# Editing a minibinder against a Pyrobaculum nucleotidyltransferase domain protein

Target sequence: MECREVVPGVLKLMECLKGRLGNFSALLTGSWARGESRGALSDVDVLIFAKPDPKAELCCWGLPYECDLIFVEPEKTRRLLEAGFIALLEGLWHGIWICRDEAASAVESAWRSFLAEHEVVRKGDYWVIRKRGRQPYNLAPG

Starting binder: GRVRVRFKVKSRDRGDNFAEMTITDYDEENDTVTVEIIVFRGGRERRVEMEIDAEDLEDFAYEWFKNAKQVVRRR

Modelled complex:
Amino acid sequence: MECREVVPGVLKLMECLKGRLGNFSALLTGSWARGESRGALSDVDVLIFAKPDPKAELCCWGLPYECDLIFVEPEKTRRLLEAGFIALLEGLWHGIWICRDEAASAVESAWRSFLAEHEVVRKGDYWVIRKRGRQPYNLAPG
Amino acid sequence: GRVRVRFKVKSRDRGDNFAEMTITDYDEENDTVTVEIIVFRGGRERRVEMEIDAEDLEDFAYEWFKNAKQVVRRR
Repeated sequence: MECREVVPGVLKLMECLKGRLGNFSALLTGSWARGESRGALSDVDVLIFAKPDPKAELCCWGLPYECDLIFVEPEKTRRLLEAGFIALLEGLWHGIWICRDEAASAVESAWRSFLAEHEVVRKGDYWVIRKRGRQPYNLAPG
Repeated sequence: GRVRVRFKVKSRDRGDNFAEMTITDYDEENDTVTVEIIVFRGGRERRVEMEIDAEDLEDFAYEWFKNAKQVVRRR
């Protein structure tokens, strides 16, 4: 598991989580990932690709930031994208890997596959997702 | 024809946070529905408009509900 300190203090969070989860992948999302952080009190939003742990939020205690942990089981990545899960969509669109284990490659592959099969258009906080190759009824041959 | 069915999940702990899913349209030619998903968290509204096959709607809704409570209770 390889980690980078993309936000000050985030490696302390990752060390605590490693004690609970073992190896995992973690993706920074939210305002920090978009470069829109509003100073030291901005939340640190993290997608964690692992089985959910209901006590993982204890690892956010004592950090200089509030943090928000969102669990995604890696094998469900594609299904959640197809269900329009905005946190996952935003994370894979803007996110910055904090830690990578073998799940990260599987997640990125699922993301590439999703983008290959869907046209994704983003206008700020508005997303439009359509299946590629679908023809409107008015597109007659000729 | 046009169909409007709306589902809304509110946070009990996080002020006015909510997640909403609306079936807004049906395309008879392709047998697809259009779904609008809205998440309001931290004073910020985000939207996804998706076209999904009608045959997948039940599975889509099941997965959406399963996670909507979790999403709105977080920040």

All structures and binding effects here are computed predictions, not measurements.

## Trial 1: lysine in place of Arg44, glutamine in place of Arg46 and Glu63

The binder's Arg44 and Arg46, on strand 4, form salt bridges with target Asp125 and Glu90; its helical Glu63 pairs with target Arg79. By the model's reckoning, the variant binds far more weakly than the starting design. It has no reliable pose, perhaps because glutamine cannot sustain the last two charge pairs.

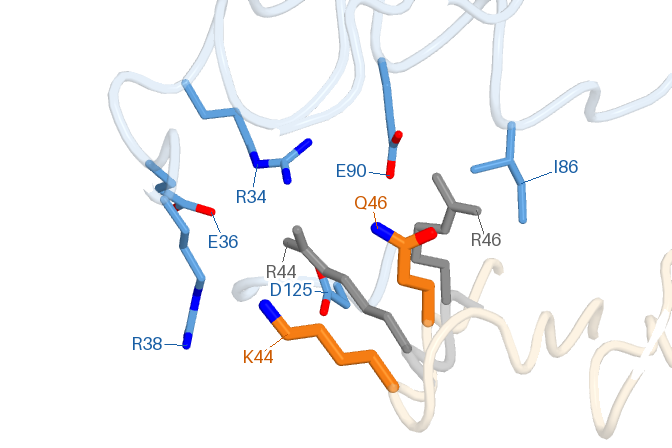
Binder edits Arg46Gln and Arg44Lys overlaid on the earlier pose near target Glu90 and Asp125, with old side chains gray, new ones orange and target residues blue. Here and below, any dashes link polar atoms that lie close in one sampled model; the text follows the consensus of the predictions, so the two can differ.

## Trial 2: glutamate in place of Arg46, histidine in place of Glu49, glutamine in place of Glu63

Binder Arg46, Glu49 and Glu63 pair with target Glu90, Arg130 and Arg79, respectively. Introduced into the starting design, these edits produce a large predicted loss in binding. No convincing complex emerges. Glu46 might repel target Glu90, though all three salt bridges are disturbed together.

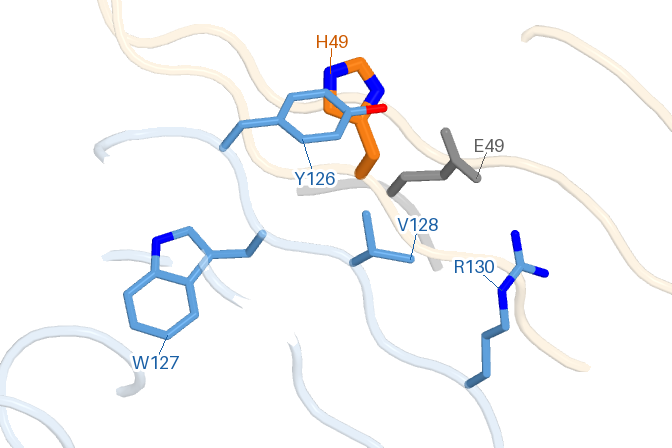
Glu49His overlaid on the earlier pose, near target Tyr126 and Arg130.

## Trial 3: isoleucine in place of Thr34

Thr34, on binder strand 3, has no consistent target contact. Per the model, the edit boosts affinity, and this becomes the running best. Ile34 packs against target Tyr137, which binder Asp25 now also hydrogen-bonds to. The greasier side chain likely gives the aromatic ring a surface to rest on.

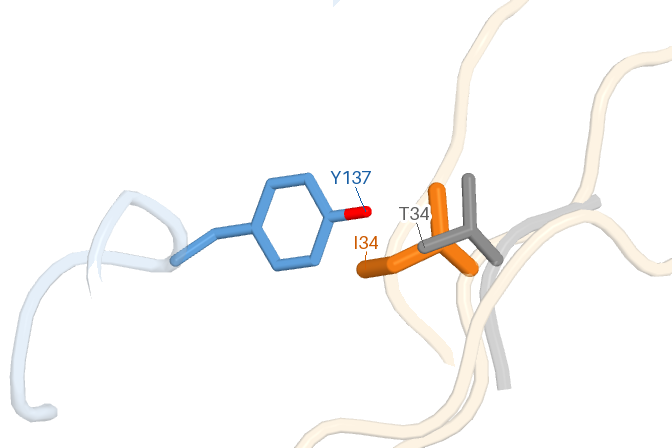
Thr34Ile beside target Tyr137.

## Trial 4: lysine in place of Arg47

Binder Arg47 makes backbone hydrogen bonds with target Asp125 and Trp127 and leans on Tyr126. With lysine, predicted affinity stays about where it was, so the edit is set aside. Those contacts persist, presumably because strand pairing uses the backbone and either long side chain can cover the tyrosine.

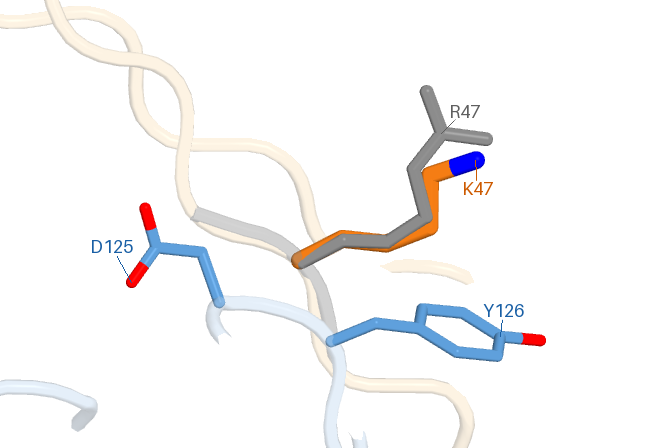
Arg47Lys beside target Asp125 and Tyr126.

## Trial 5: phenylalanine in place of Arg2, histidine in place of Glu45 and Phe60

Binder Arg2 hydrogen-bonds to the backbone of target Ala140, Glu45 grazes Asp125, and Phe60 rests on Ala83. With these edits in place, the binder is expected to bind about the same, and none is kept. Phe2 loses its contact, while His60 adds a hydrogen bond to target Glu82; the effects may cancel.

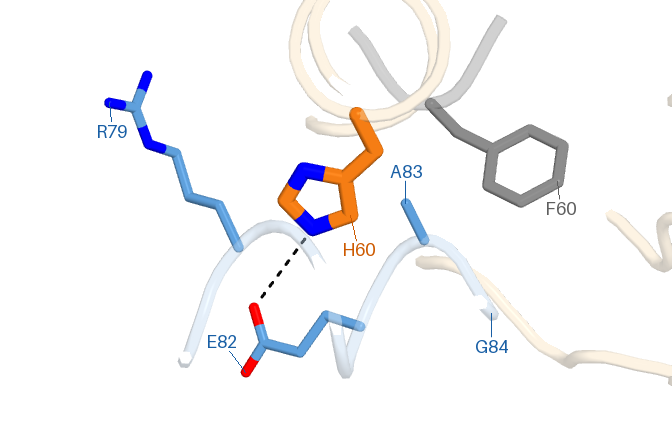
Phe60His near target Glu82 and Ala83.

## Trial 6: arginine in place of Glu51

Binder Glu51 pairs its backbone with target Ile129 and lies against Arg130 and Lys131. Against the running best, the variant is at a large disadvantage in predicted binding. The model cannot place it confidently. Swapping an acid for a positive charge beside two basic target residues probably causes repulsion.

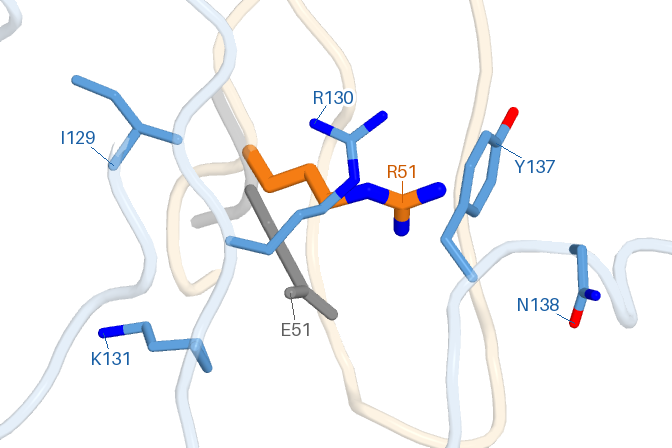
Glu51Arg overlaid on the earlier pose, near target Arg130 and Lys131.

## Trial 7: lysine in place of Glu29

Glu29, in a binder loop, touches target Gln135. By the model's reckoning, the variant binds about as well as the running best, which stands. Lys29 makes no lasting contact, suggesting that this one contributes little.

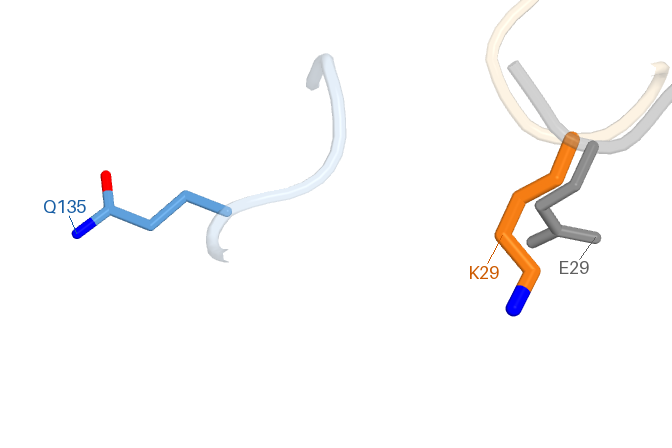
Glu29Lys near target Gln135.

## Trial 8: glutamine in place of Arg44, arginine in place of Met50, isoleucine in place of Glu51

Binder Arg44 pairs with target Asp125, Met50 nestles against Glu82, Phe114 and Ile129, and Glu51 adjoins Arg130 and Lys131. Introduced into the running best, the edits produce a large loss in predicted binding. Arg50 gains a salt bridge to target Glu82 but leaves Phe114, Ile51 loses Lys131, and Gln44 loses Asp125. Binder Glu49 also gives up its bridge to target Arg130. One new charge pair apparently cannot cover these losses.

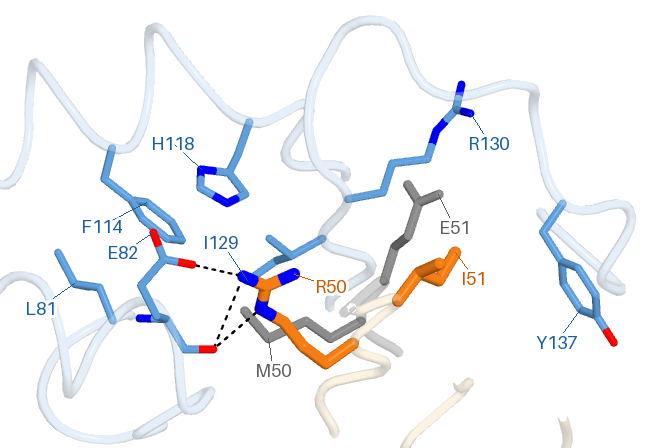
Met50Arg and Glu51Ile near target Glu82, Phe114, Ile129 and Arg130.

## Trial 9: isoleucine in place of Arg47, glutamate in place of Met50, methionine in place of Asn67

Binder Arg47 covers target Tyr126, Met50 contacts Glu82, Phe114 and Ile129, and the helical Asn67 touches Phe85. Per the model, this combination sharply lowers affinity. No dependable pose results. An acid among nonpolar residues and next to target Glu82 is a plausible culprit, though it is not tested alone.

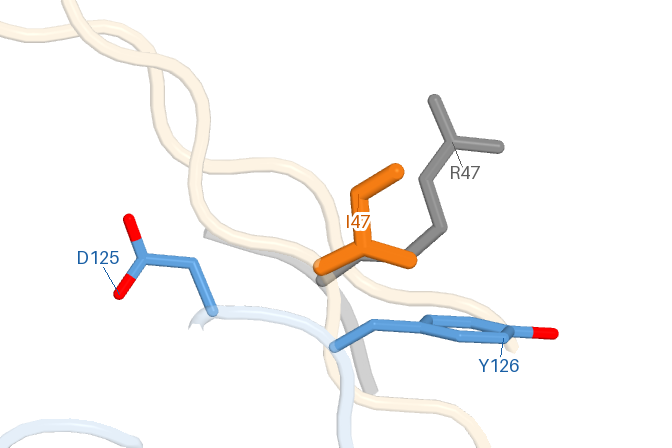
Arg47Ile overlaid on the earlier pose, beside target Asp125 and Tyr126.

## Trial 10: lysine in place of Arg47, methionine in place of Val48, isoleucine in place of Asn67

Binder Arg47 lies on target Tyr126, Val48 on Ile86, Trp127 and Ile129, and Asn67 on Phe85. With these edits, predicted affinity rises, and all three enter the running best. Met48 additionally reaches target Gly84 and Leu89, while Ile67 adds Leu80 and Ala83. Lysine alone makes little difference in trial 4, so fuller hydrophobic packing at 48, 67 or both is the likely explanation.

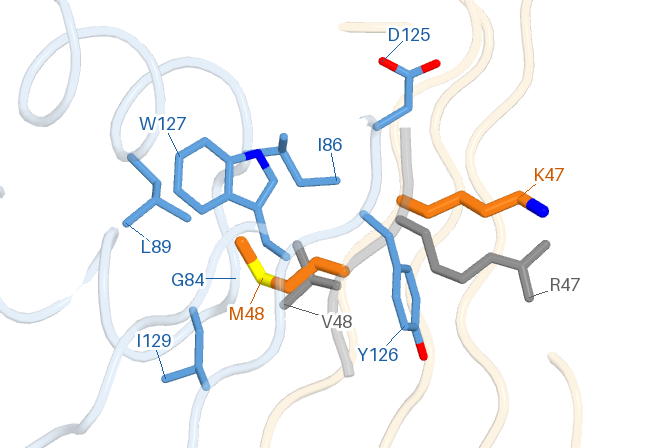
Val48Met and Arg47Lys near target Ile86, Leu89, Tyr126 and Trp127.

## Trial 11: lysine in place of Glu29, glutamine in place of Lys47, glycine in place of Asp53

Binder Glu29 now has no regular contact, Lys47 covers target Tyr126, and Asp53 bridges to Lys131 and Arg134. With these edits in place, the binder is expected to bind much worse. Its placement is uncertain. Lys29 is tolerated alone in trial 7, so suspicion falls on removing Asp53's charge or on Gln47.

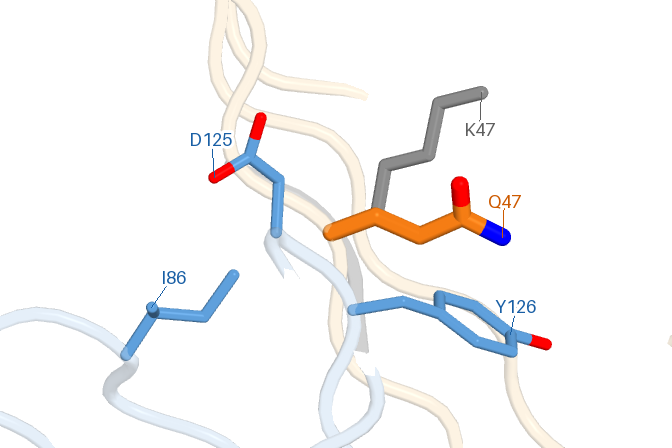
Lys47Gln overlaid on the earlier pose, beside target Asp125 and Tyr126.

## Trial 12: proline in place of Glu28, isoleucine in place of Met50, tyrosine in place of Val71

The binder's loop residue Glu28 has no stable contact, Met50 meets target Glu82, Phe114 and Ile129, and the helical Val71 touches Phe85. In predicted binding, the running best has a large advantage. The variant finds no trustworthy pose. Proline could distort the loop, or tyrosine could crowd target Phe85.

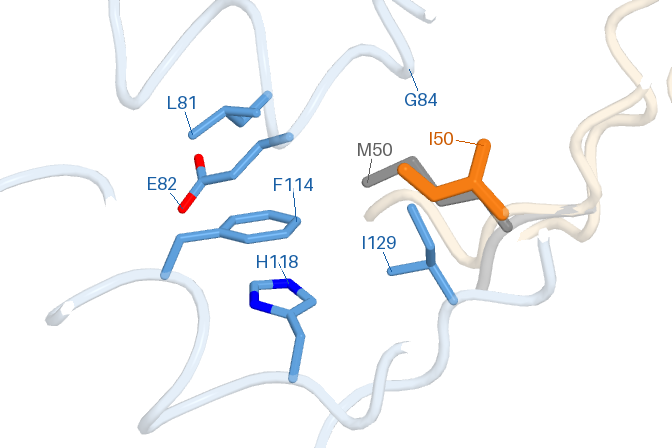
Met50Ile near target Glu82, Phe114 and Ile129.

## Trial 13: isoleucine in place of Met50

Here binder Met50, against target Glu82, Phe114 and Ile129, changes alone. By the model's reckoning, the variant roughly equals the running best, so methionine stays. Ile50 retains only target Ile129, which seems sufficient. That points to Pro28 or Tyr71 in the previous trial.

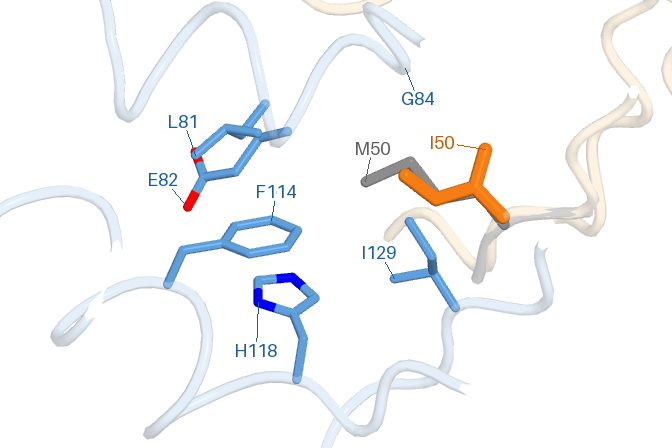
Met50Ile near target Phe114 and Ile129.

## Trial 14: arginine in place of Gly42

Gly42, in a binder loop, makes no persistent target contact. Introduced into the running best, arginine produces no clear change in predicted binding and is not kept. It bridges to target Asp43 and Asp68, but binder Arg75 loses contact with both, so one arginine may simply replace the other.

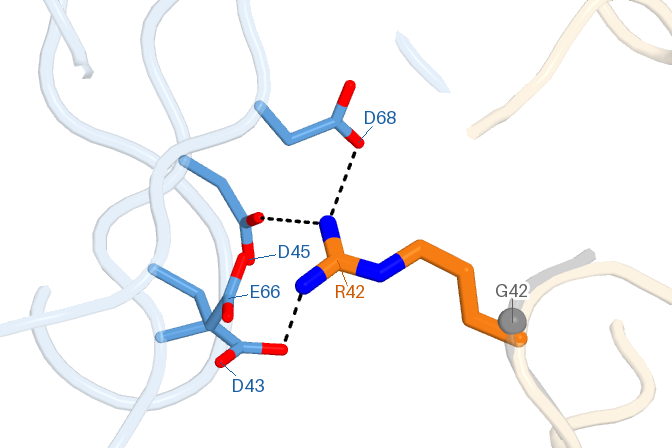
Gly42Arg near target Asp43 and Asp68.

## Trial 15: lysine in place of Arg46

Binder Arg46 lies against target Ile86 and pairs with Glu90. Per the model, lysine probably leaves affinity unchanged, and arginine stays. Both contacts survive, suggesting that either long, positive side chain serves, whereas glutamine and glutamate appear only in much weaker predicted binders.

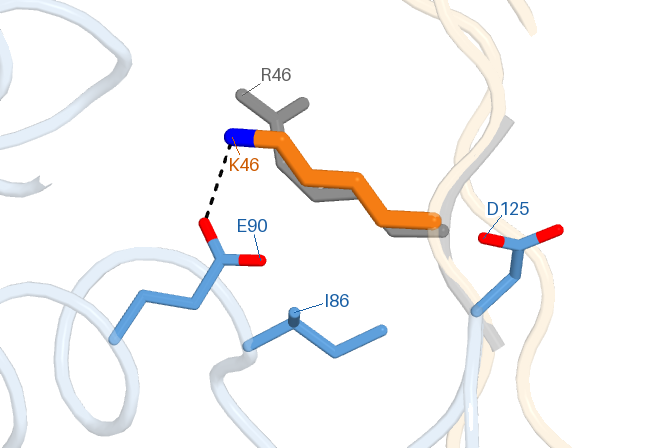
Arg46Lys beside target Ile86 and Glu90.

## Trial 16: tryptophan in place of Thr32, tyrosine in place of Met48, glutamate in place of Arg75

Binder Thr32 brushes target Arg134, Met48 fills the patch around Ile86, Leu89 and Trp127, and Arg75 bridges to Asp43 and Glu66. With these edits, predicted affinity falls steeply. No credible pose remains. A rigid tyrosine may not fit where flexible methionine does, and Glu75 would face acids, but neither is tested separately.

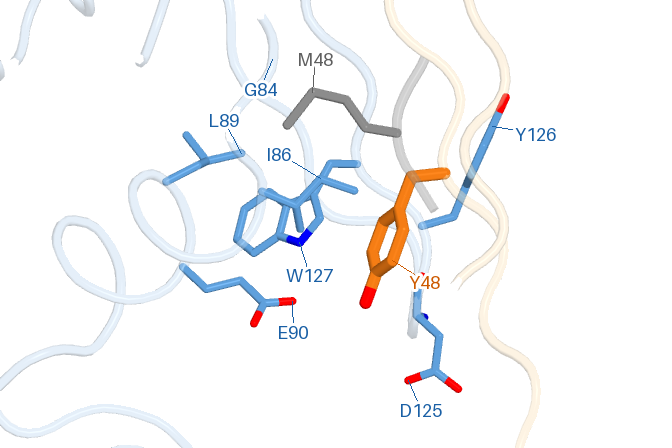
Met48Tyr overlaid on the earlier pose, near target Ile86, Leu89 and Trp127.

## What the target wants from a binder

The overall best comes from trial 10 and carries Ile34, Lys47, Met48 and Ile67. It has a confidently modelled interface and is predicted to bind far better than the start.

Final binder: GRVRVRFKVKSRDRGDNFAEMTITDYDEENDTVIVEIIVFRGGRERKMEMEIDAEDLEDFAYEWFKIAKQVVRRR

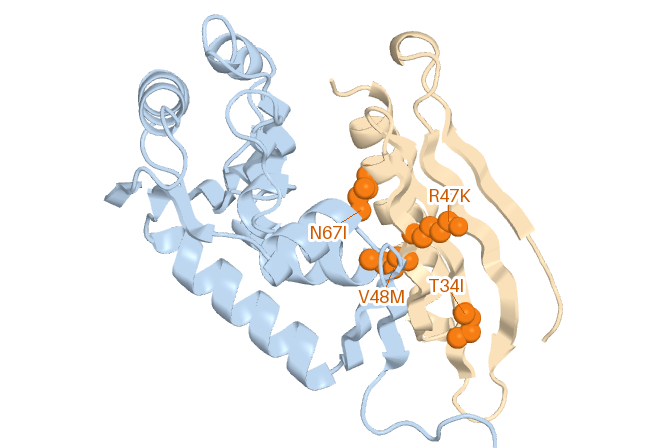
The final complex, with the target pale blue, the binder pale orange and changed side chains as orange spheres.

The predictions favor binder strand 4 pairing with the target's backbone through positions 47, 49 and 51, backed by hydrophobic packing. That means isoleucine at 34, methionine or isoleucine at 50, and, as a pair, methionine at 48 and isoleucine at 67 around the target's Ile86 and Phe85.

They also favor matching charges: arginine or lysine at binder positions 46 and 47, and acids at 49, 51 and 53 facing target Arg130, Lys131 and Arg134. An extra arginine at 42 brings no clear predicted benefit.

The clearest thing to avoid is arginine at 51. Charges at 50, tyrosine at 48 or 71, and removal of established salt bridges also look risky, though that evidence comes from combined edits.